Side-chain preferences of a nanobody designed against a Geoalkalibacter HPt domain

A surface that mixes nonpolar side chains with carboxylates poses a chemical problem: a binder must cover the former without stripping water from the latter and leaving them unpaired. The target, an HPt domain-containing protein from Geoalkalibacter, presented such a surface on its helices. All structures, and every gain, loss or neutral effect described here, were estimated by computation rather than measured.

Target sequence: MSSNTLPPPVDLTDLIEDLGSQKSVISSLIEQFNIDCPRYVRTLNEAICQKDGAKIEKTAHSMKSLLGIFQALQAYALAEEVEQRGRENKFEGIDALAVELNQEVERVQTYLARF

Starting nanobody: QVQLVESGGGSVQAGGSLRLSCAASGNISNIIIMGWFRQAPGKEREGVAALIWDAPWKYYADSVKGRFTVSLDNAKNTVYLQMNSLKPEDTALYYCAAIALYVSRDFKSQRIDAYWGQGTQVTVSA

Backbone model:
């Protein structure tokens, strides 16, 4: 069995098909993701410490927009759950969820570095 | 499923300004990026400026930074390209584009589709 059984953290098939000739646009999107997502993770962690549900929701929503561009399904689903918990002010276990989200964002960043 | 209509093209002398508009209609709730691309005769289409619908990210090609501004009017579902200090090198057919994201009900699959307008001509004379 292959040791590499995890699905890829992103799927660039549609993006390359639709924008493949626009290399500078794709590079700019990746560059902006690498700048913005670590900042969003920091902002999210601060909002969780403050139990600021509205800020949690807003920050997670912004992360979903960037993750969706790269079809990062696993990270997107985690950000969706964080957003919902922020909306509902449900903070139990949210620290662990945020750790999972950060780990998956790091996988996305590592993968996108190859481009 | 998404229709894009450009307007605002035309002829202007170098140093002049134009504002392009792109109105989106149809199934627009899934749009995540809108932007402007251009193609001059004999050249490949290039990205000019773009924005993310729900986030502060904006893209500008190096050749237009400081001169062009992309913006969104949510009430009108319209993206604008303000083009200042125009140069003859900006002469091109300008296309509006939209990128839509479709997420399955269980959030386990996604699809991106691109939509393009028909283009509006910008001509900058020396």
């Amino acid at each position: 069995m292959s040791s590499n059984t995890l699905p890829p953290p992103v799927d660039l098939t549609d993006l390359i098909e639709d924008l493949g000739s626009q290399k500078s646009v794709i590079s700019s999107l990746i560059e902006q993701f690498n700048i913005d997502c670590p900042r969003y993770v920091r902002t999210l962690n601060e909002a969780i410490c403050q139990k600021d549900g509205a800020k949690i929701e807003k920050t997670a929503h912004s992360m979903k927009s960037l993750l969706g561009i790269f079809q990062a399904l696993q990270a997107y689903a985690l950000a969706e759950e964080v957003e919902q918990r922020g909306r509902e002010n449900k903070f139990e276990g949210i620290d662990a969820l945020a750790v999972e989200l950060n780990q998956e964002v790091e996988r996305v960043q590592t993968y996108l570095a190859r481009f | 499923q998404v229709q894009l209509v450009e307007s605002g093209g035309g002829s202007v002398q170098a140093g002049g300004s134009l504002r392009l508009s792109c109105a989106a209609s149809g199934n627009i709730s899934n749009i995540i990026i809108m932007g402007w691309f251009r193609q001059a005769p004999g050249k490949e289409r290039e990205g000019v400026a773009a924005l993310i619908w729900d986030a502060p990210w904006k893209y500008y090609a190096d050749s237009v930074k400081g001169r062009f501004t992309v913006s969104l009017d949510n009430a009108k579902n319209t993206v604008y390209l303000q083009m200042n200090s125009l140069k003859p090198e900006d002469t091109a057919l300008y296309y509006c584009a939209a990128i839509a994201l479709y997420v399955s009900r269980d959030f386990k699959s996604q699809r991106i589709d691109a939509y393009w307008g028909q283009g509006t001509q910008v001509t900058v004379s020396a």

Residues were numbered sequentially along each chain, without an antibody numbering scheme. All mutations were in the nanobody, and each candidate was made from and compared with the template, the best design up to that point.

(1) P56F+R111N was predicted to weaken binding. In the template, P56 in CDR2 grazed target Y40, and R111 in CDR3 lay at the edge of target D14 and Q71. The candidate could not be placed reliably on the target, so the loss could not be traced to a contact or to either mutation.

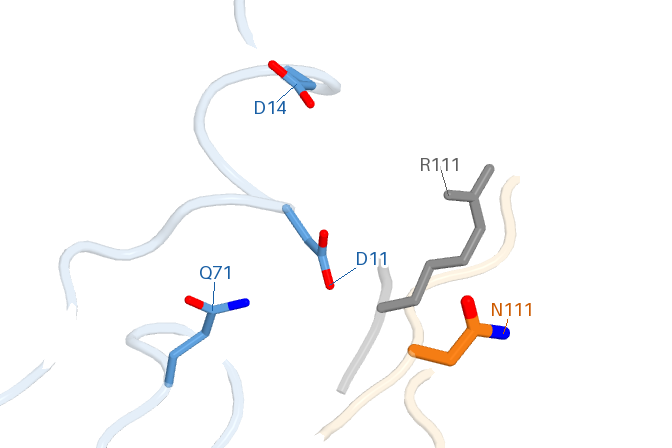
R111N is shown near target D11, D14 and Q71, with the old side chain in gray, the new one in orange and target residues in blue. The close-ups each come from a single predicted structure, whose polar contacts are dashed; the description keeps to bonds found in a majority of the models.

(2) W57H was expected to hurt. The CDR2 tryptophan had rested against target L29 and Q32, whereas the histidine variant gave no dependable binding geometry. A smaller, more polar ring probably could not replace the broad indole surface.

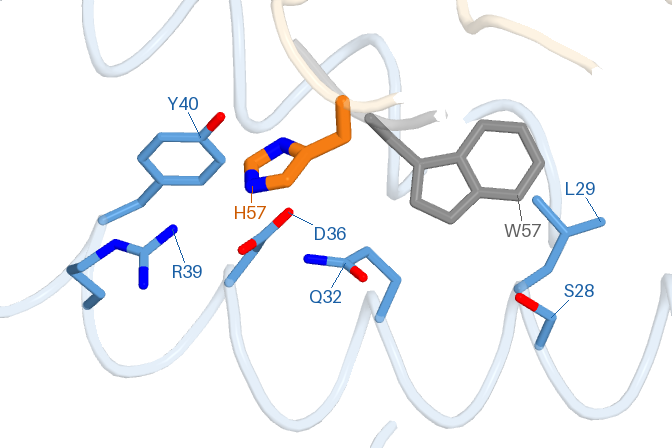
W57H is overlaid on the template's pose, with target S28, L29, Q32, D36, R39 and Y40.

(3) The A55D candidate was predicted to bind more weakly. A55 in CDR2 had only brushed target Y40, and the mutant's placement was uncertain. The cost of partly burying a carboxylate was one possible cause.

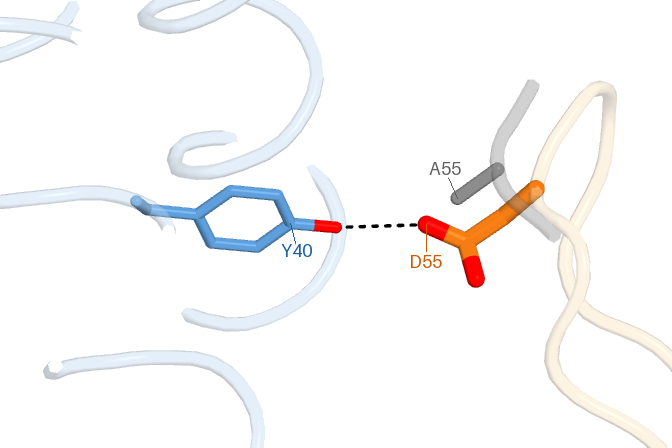
A55D is shown beside target Y40.

(4) Q110L was predicted to strengthen binding greatly and was carried forward. This CDR3 position kept its backbone hydrogen bond to target Q71 and its packing against Q71 and L73, while the leucine also reached target Y76. Nearby, binder I112 exchanged packing on target Q71 for packing on D14 and L15. Because the hydrogen bond used the backbone, the glutamine amide was apparently dispensable, and a nonpolar side chain likely suited the leucine and tyrosine patch better.

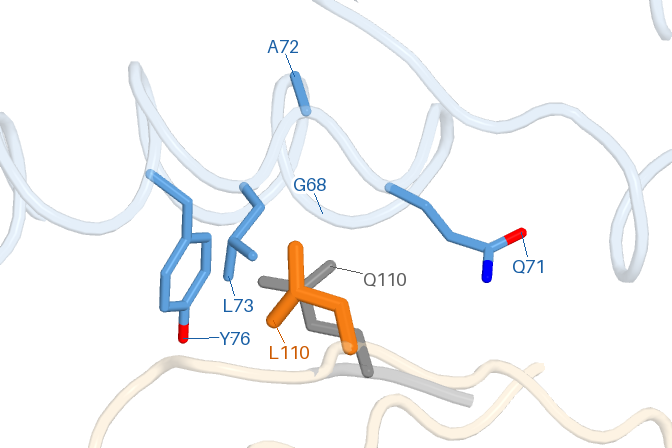
Q110L is shown with target G68, Q71, A72, L73 and Y76.

(5) R111K+I112K was predicted to be strongly deleterious. I112 in CDR3 had made a backbone hydrogen bond to target D14 and lain against D14 and L15, while binder R111 was peripheral. No trustworthy complex emerged. A charge at the packed position 112 was a plausible cause, although this pair did not separate the mutations.

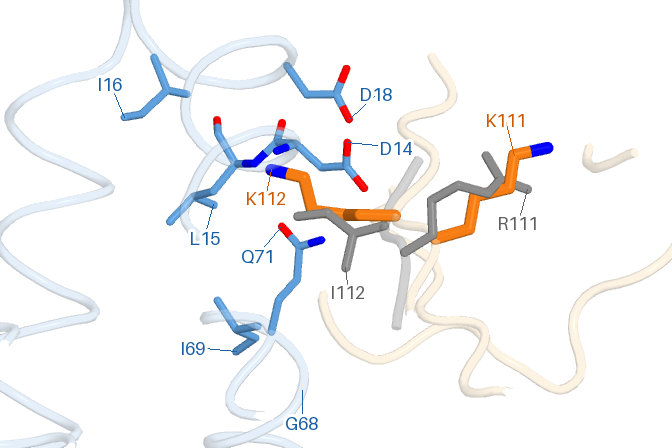
R111K+I112K is overlaid on the template's pose, near target D14, L15, D18, I69 and Q71.

(6) I112L was expected to help, and the candidate became the template. Leucine preserved the contacts with target D14 and L15 and added packing against I69 and Q71, suggesting that branching farther from the backbone fitted this site better. Elsewhere, binder W57 gained a hydrogen bond to target S28, binder Y59 settled against target S24, and binder D113 no longer sat near the like-charged target D18. Binder I52 lost contact with target L66, and binder A114 lost a backbone hydrogen bond to target D18.

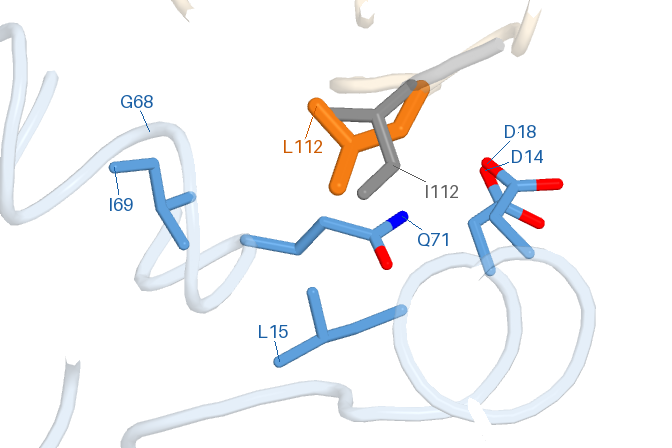
I112L is shown among target D14, L15, D18, I69 and Q71.

(7) With A55L+F107L, the nanobody was predicted to bind more tightly, and both mutations were retained. A55 had lacked a consistent partner, but L55 lay against target S62 and L66. In CDR3, L107 kept the phenylalanine's contact with target E80 and added A77. Binder I52 gained packing on target L29, and binder W57 took over packing on target S28 from binder Y59. Broader nonpolar coverage may have explained the gain, but neither leucine could be credited alone.

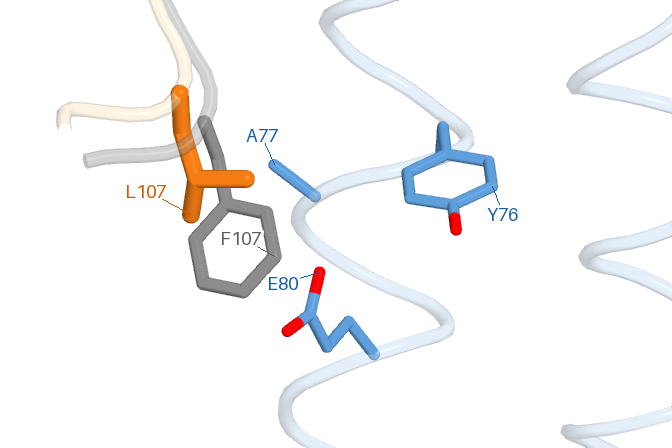
F107L is shown with target Y76, A77 and E80.

(8) L112D was predicted to weaken binding severely. The aspartate stayed in contact with target D14 and formed a hydrogen bond to Q71, but it gave up target L15 and I69 and brought a negative charge close to D18. Binder L110 also lost its backbone hydrogen bond to target Q71. Lost hydrophobic packing and charge repulsion probably outweighed the new polar contact.

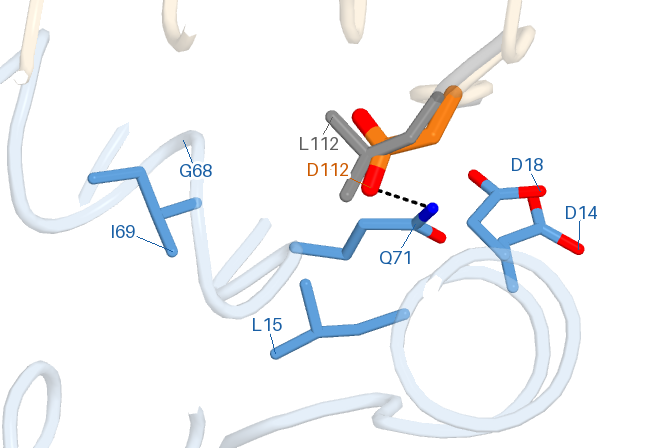
L112D is shown among target D14, L15, D18, I69 and Q71.

(9) R111H+L112F was predicted to be deleterious. Histidine, like arginine, only skimmed target D14 and Q71. Phenylalanine retained the contacts with target D14, L15 and I69 but not Q71. The backbone hydrogen bond from binder L110 to target Q71 disappeared, as did the packing of binder L101 on target Y76. The larger ring may have displaced the loop, though a contribution from H111 could not be excluded.

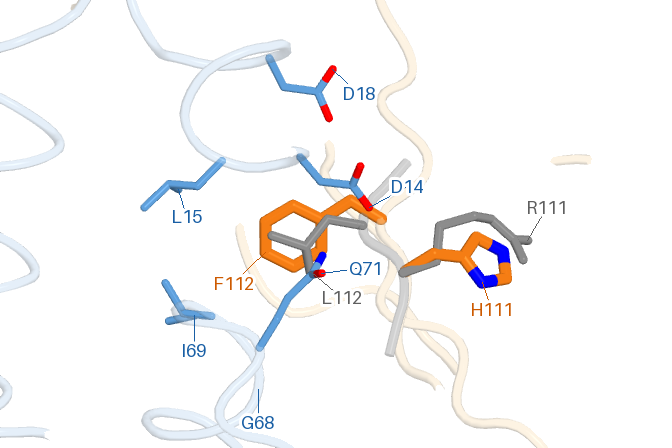
R111H+L112F is shown with target D14, L15, D18, I69 and Q71.

(10) The W57M candidate was predicted to bind more weakly. Methionine touched target Q32 and D36 but lost the tryptophan's packing on S28 and L29 and its hydrogen bond to S28. Binder I52 also left target L29, and binder Y59 traded its contacts with target S24 for packing on S28. Together with W57H, this suggested that the position needed a large, flat ring, which may also have supported its neighbors.

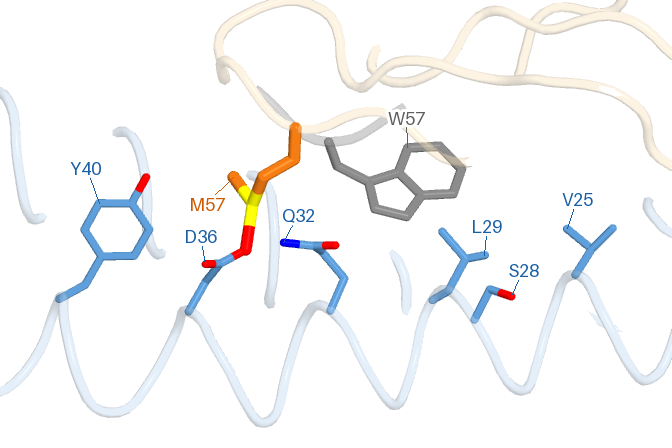
W57M is shown with target S28, L29, Q32 and D36.

(11) I99F was predicted to be neutral, and the template kept its isoleucine. The CDR3 phenylalanine still covered target L19 and extended to D18. However, binder L112 lost packing on target D14, and binder D113 approached that same carboxylate. These changes may have offset the added surface.

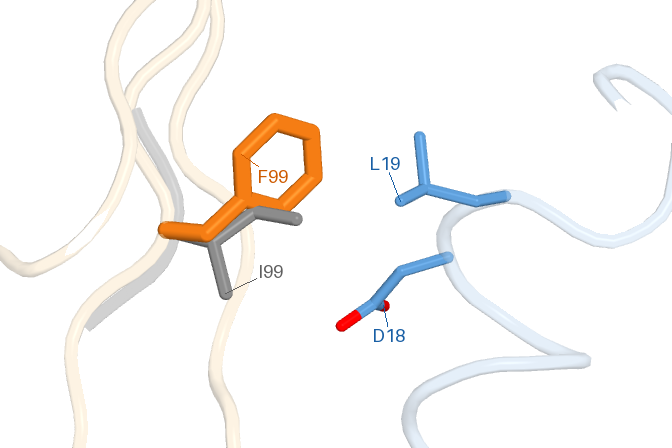
I99F is shown beside target D18 and L19.

(12) Y59V+A114R was expected to hurt substantially. Y59 in CDR2 had hydrogen-bonded to target S24 and covered S24 and V25, whereas valine contacted V25 and L29. In CDR3, R114 kept the alanine's packing on target D18 and formed salt bridges with E17 and D18. Binder L55 and W57 gained contacts, but binder F37 and R45, both in the framework, lost target Q22, and binder I33 lost target L29. The nanobody appeared to have shifted at a cost that the salt bridges did not repay, and either mutation could have been responsible.

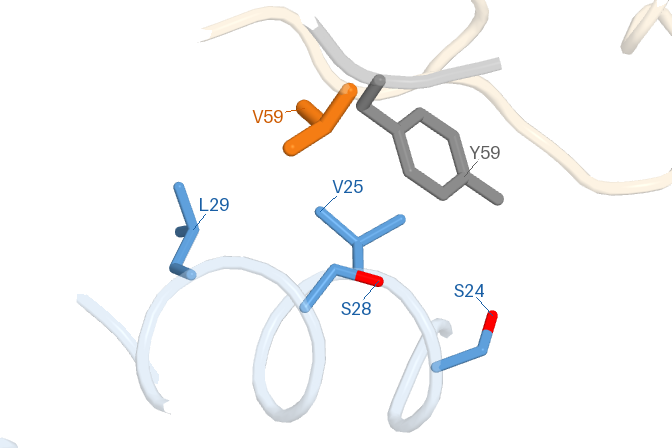
Y59V is shown with target S24, V25, S28 and L29.

(13) L107R was predicted to leave binding about the same and was not adopted. Packing against target A77 and E80 gave way to a salt bridge with E80. The ion pair was apparently worth roughly as much as the contacts it replaced.

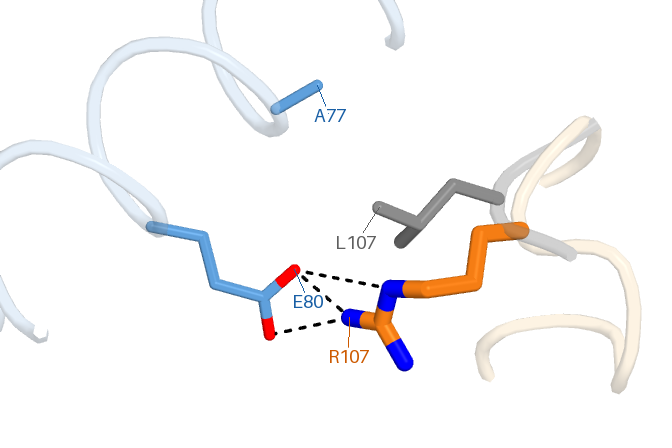
L107R is shown beside target A77 and E80.

(14) R111K was expected neither to help nor to hurt, so R111 remained. Where arginine had made only glancing contact, lysine lay against target D14 and formed a salt bridge with it. Ion pairs at an interface rim often gain little over hydration, which may have applied here. The result also pointed to I112K as the likely cause of the loss in candidate 5.

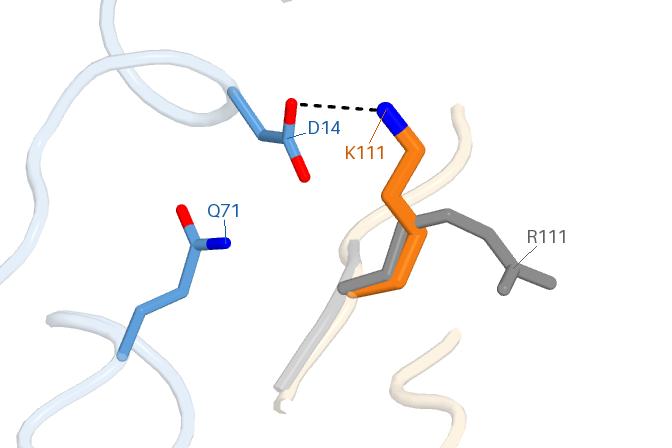
R111K is shown beside target D14 and Q71.

(15) L110Y was predicted to weaken binding. Tyrosine made the same backbone hydrogen bond to target Q71 as leucine and likewise covered Q71, L73 and Y76. The contacts therefore did not explain the difference.

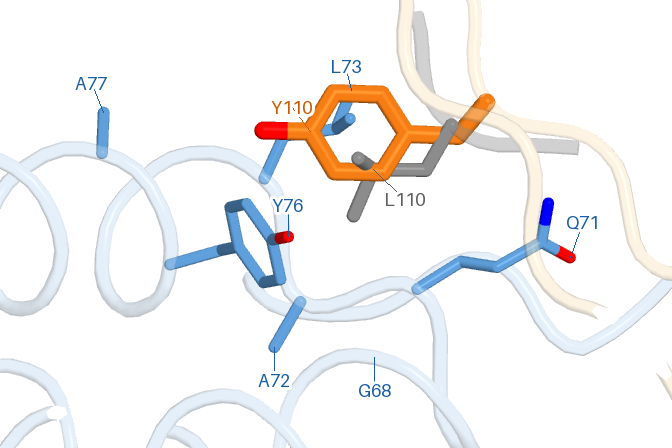
L110Y is shown with target Q71, L73, Y76 and A77.

(16) With L112Y, the nanobody was predicted to bind far more weakly. Tyrosine still lay against target D14, L15, I69 and Q71 and added a hydrogen bond to the I69 backbone, but the backbone hydrogen bond to D14 was lost. Binder L110 lost its backbone bond to target Q71, and binder A114 left target D18. As with phenylalanine, an aromatic ring seemed too bulky to let the loop sit closely.

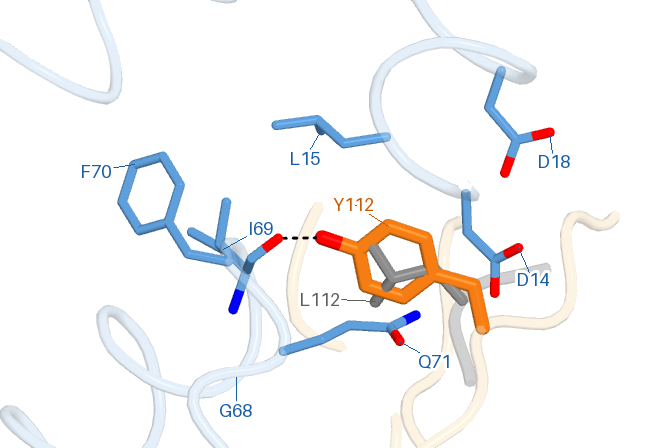
L112Y is shown among target D14, L15, D18, I69 and Q71.

(17) I33L+S109T was predicted to be neutral and was not carried forward. In CDR1, L33 kept contact with target L29 but lost I69, while T109 in CDR3, like the serine, scarcely reached target L73. Binder Y59 gained packing on target S28, and binder R105 formed a salt bridge with target E80, perhaps balancing the loss.

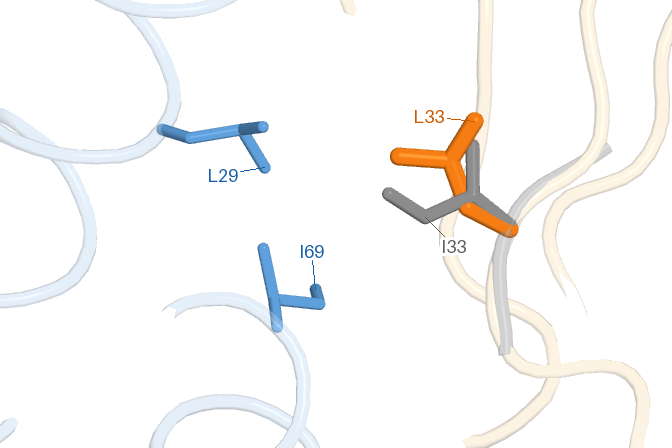
I33L is shown with target L29 and I69.

(18) L101W+A114Y was predicted to be highly deleterious. In CDR3, tryptophan added target K64 and S65 to the leucine's contacts with G68 and Y76, and tyrosine lay on target D18 as alanine had. Meanwhile, binder I99, L110 and L112 lost their packing on target L19, L73 and L15, respectively. One or both large rings may have propped the loop away from these hydrophobic partners.

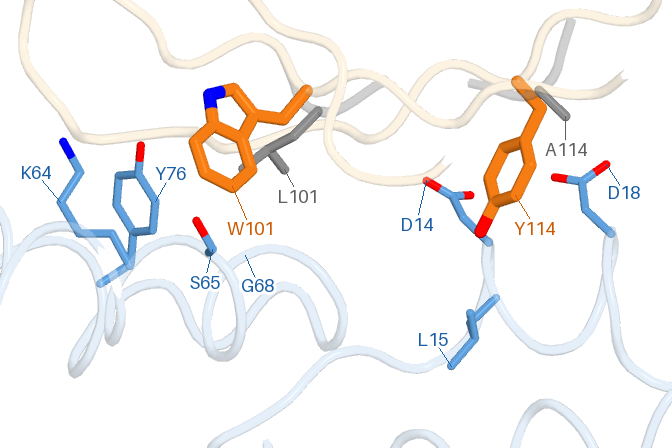
L101W+A114Y is shown with target D18, K64, S65, G68 and Y76.

The best design overall was candidate 7, which carried A55L+F107L+Q110L+I112L. It had a confidently modelled interface and was predicted to bind far more tightly than the starting nanobody.

Final sequence: QVQLVESGGGSVQAGGSLRLSCAASGNISNIIIMGWFRQAPGKEREGVAALIWDLPWKYYADSVKGRFTVSLDNAKNTVYLQMNSLKPEDTALYYCAAIALYVSRDLKSLRLDAYWGQGTQVTVSA

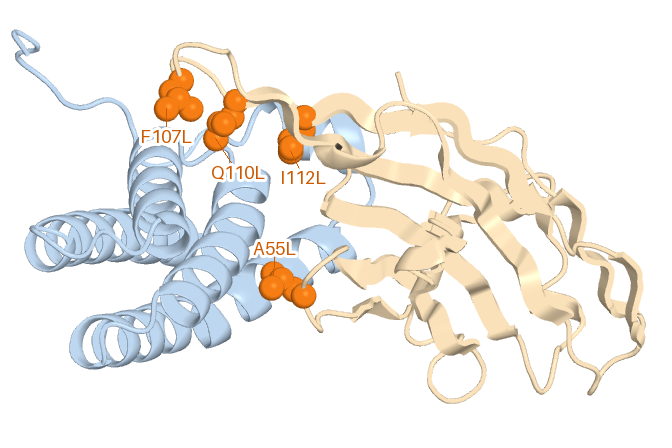
The final complex is shown with the target in pale blue, the binder in pale orange and the side chains that differ from the start as orange spheres.

The predictions favored a CDR3 that covered the target's nonpolar patches with medium-sized aliphatic side chains while keeping its backbone hydrogen bonds to target D14 and Q71. Leucine was the best residue tried at binder position 110, against target L73 and Y76, and at position 112, against target L15 and I69. Leucines at binder positions 55 and 107 were favored as a pair, although arginine served equally at 107. In CDR2, the models preferred tryptophan at position 57, over target S28, L29 and Q32. They also supported, less directly, preserving binder Y59 on target S24 and the framework contacts with target Q22.

The predictions disfavored charge at binder position 112, aspartate at 55, and aromatic rings at 110, at 112, or at 101 and 114 together. New salt bridges to the target's acidic residues brought no predicted gain, and added contacts did not appear to compensate when existing packing or backbone hydrogen bonds were extensively disturbed.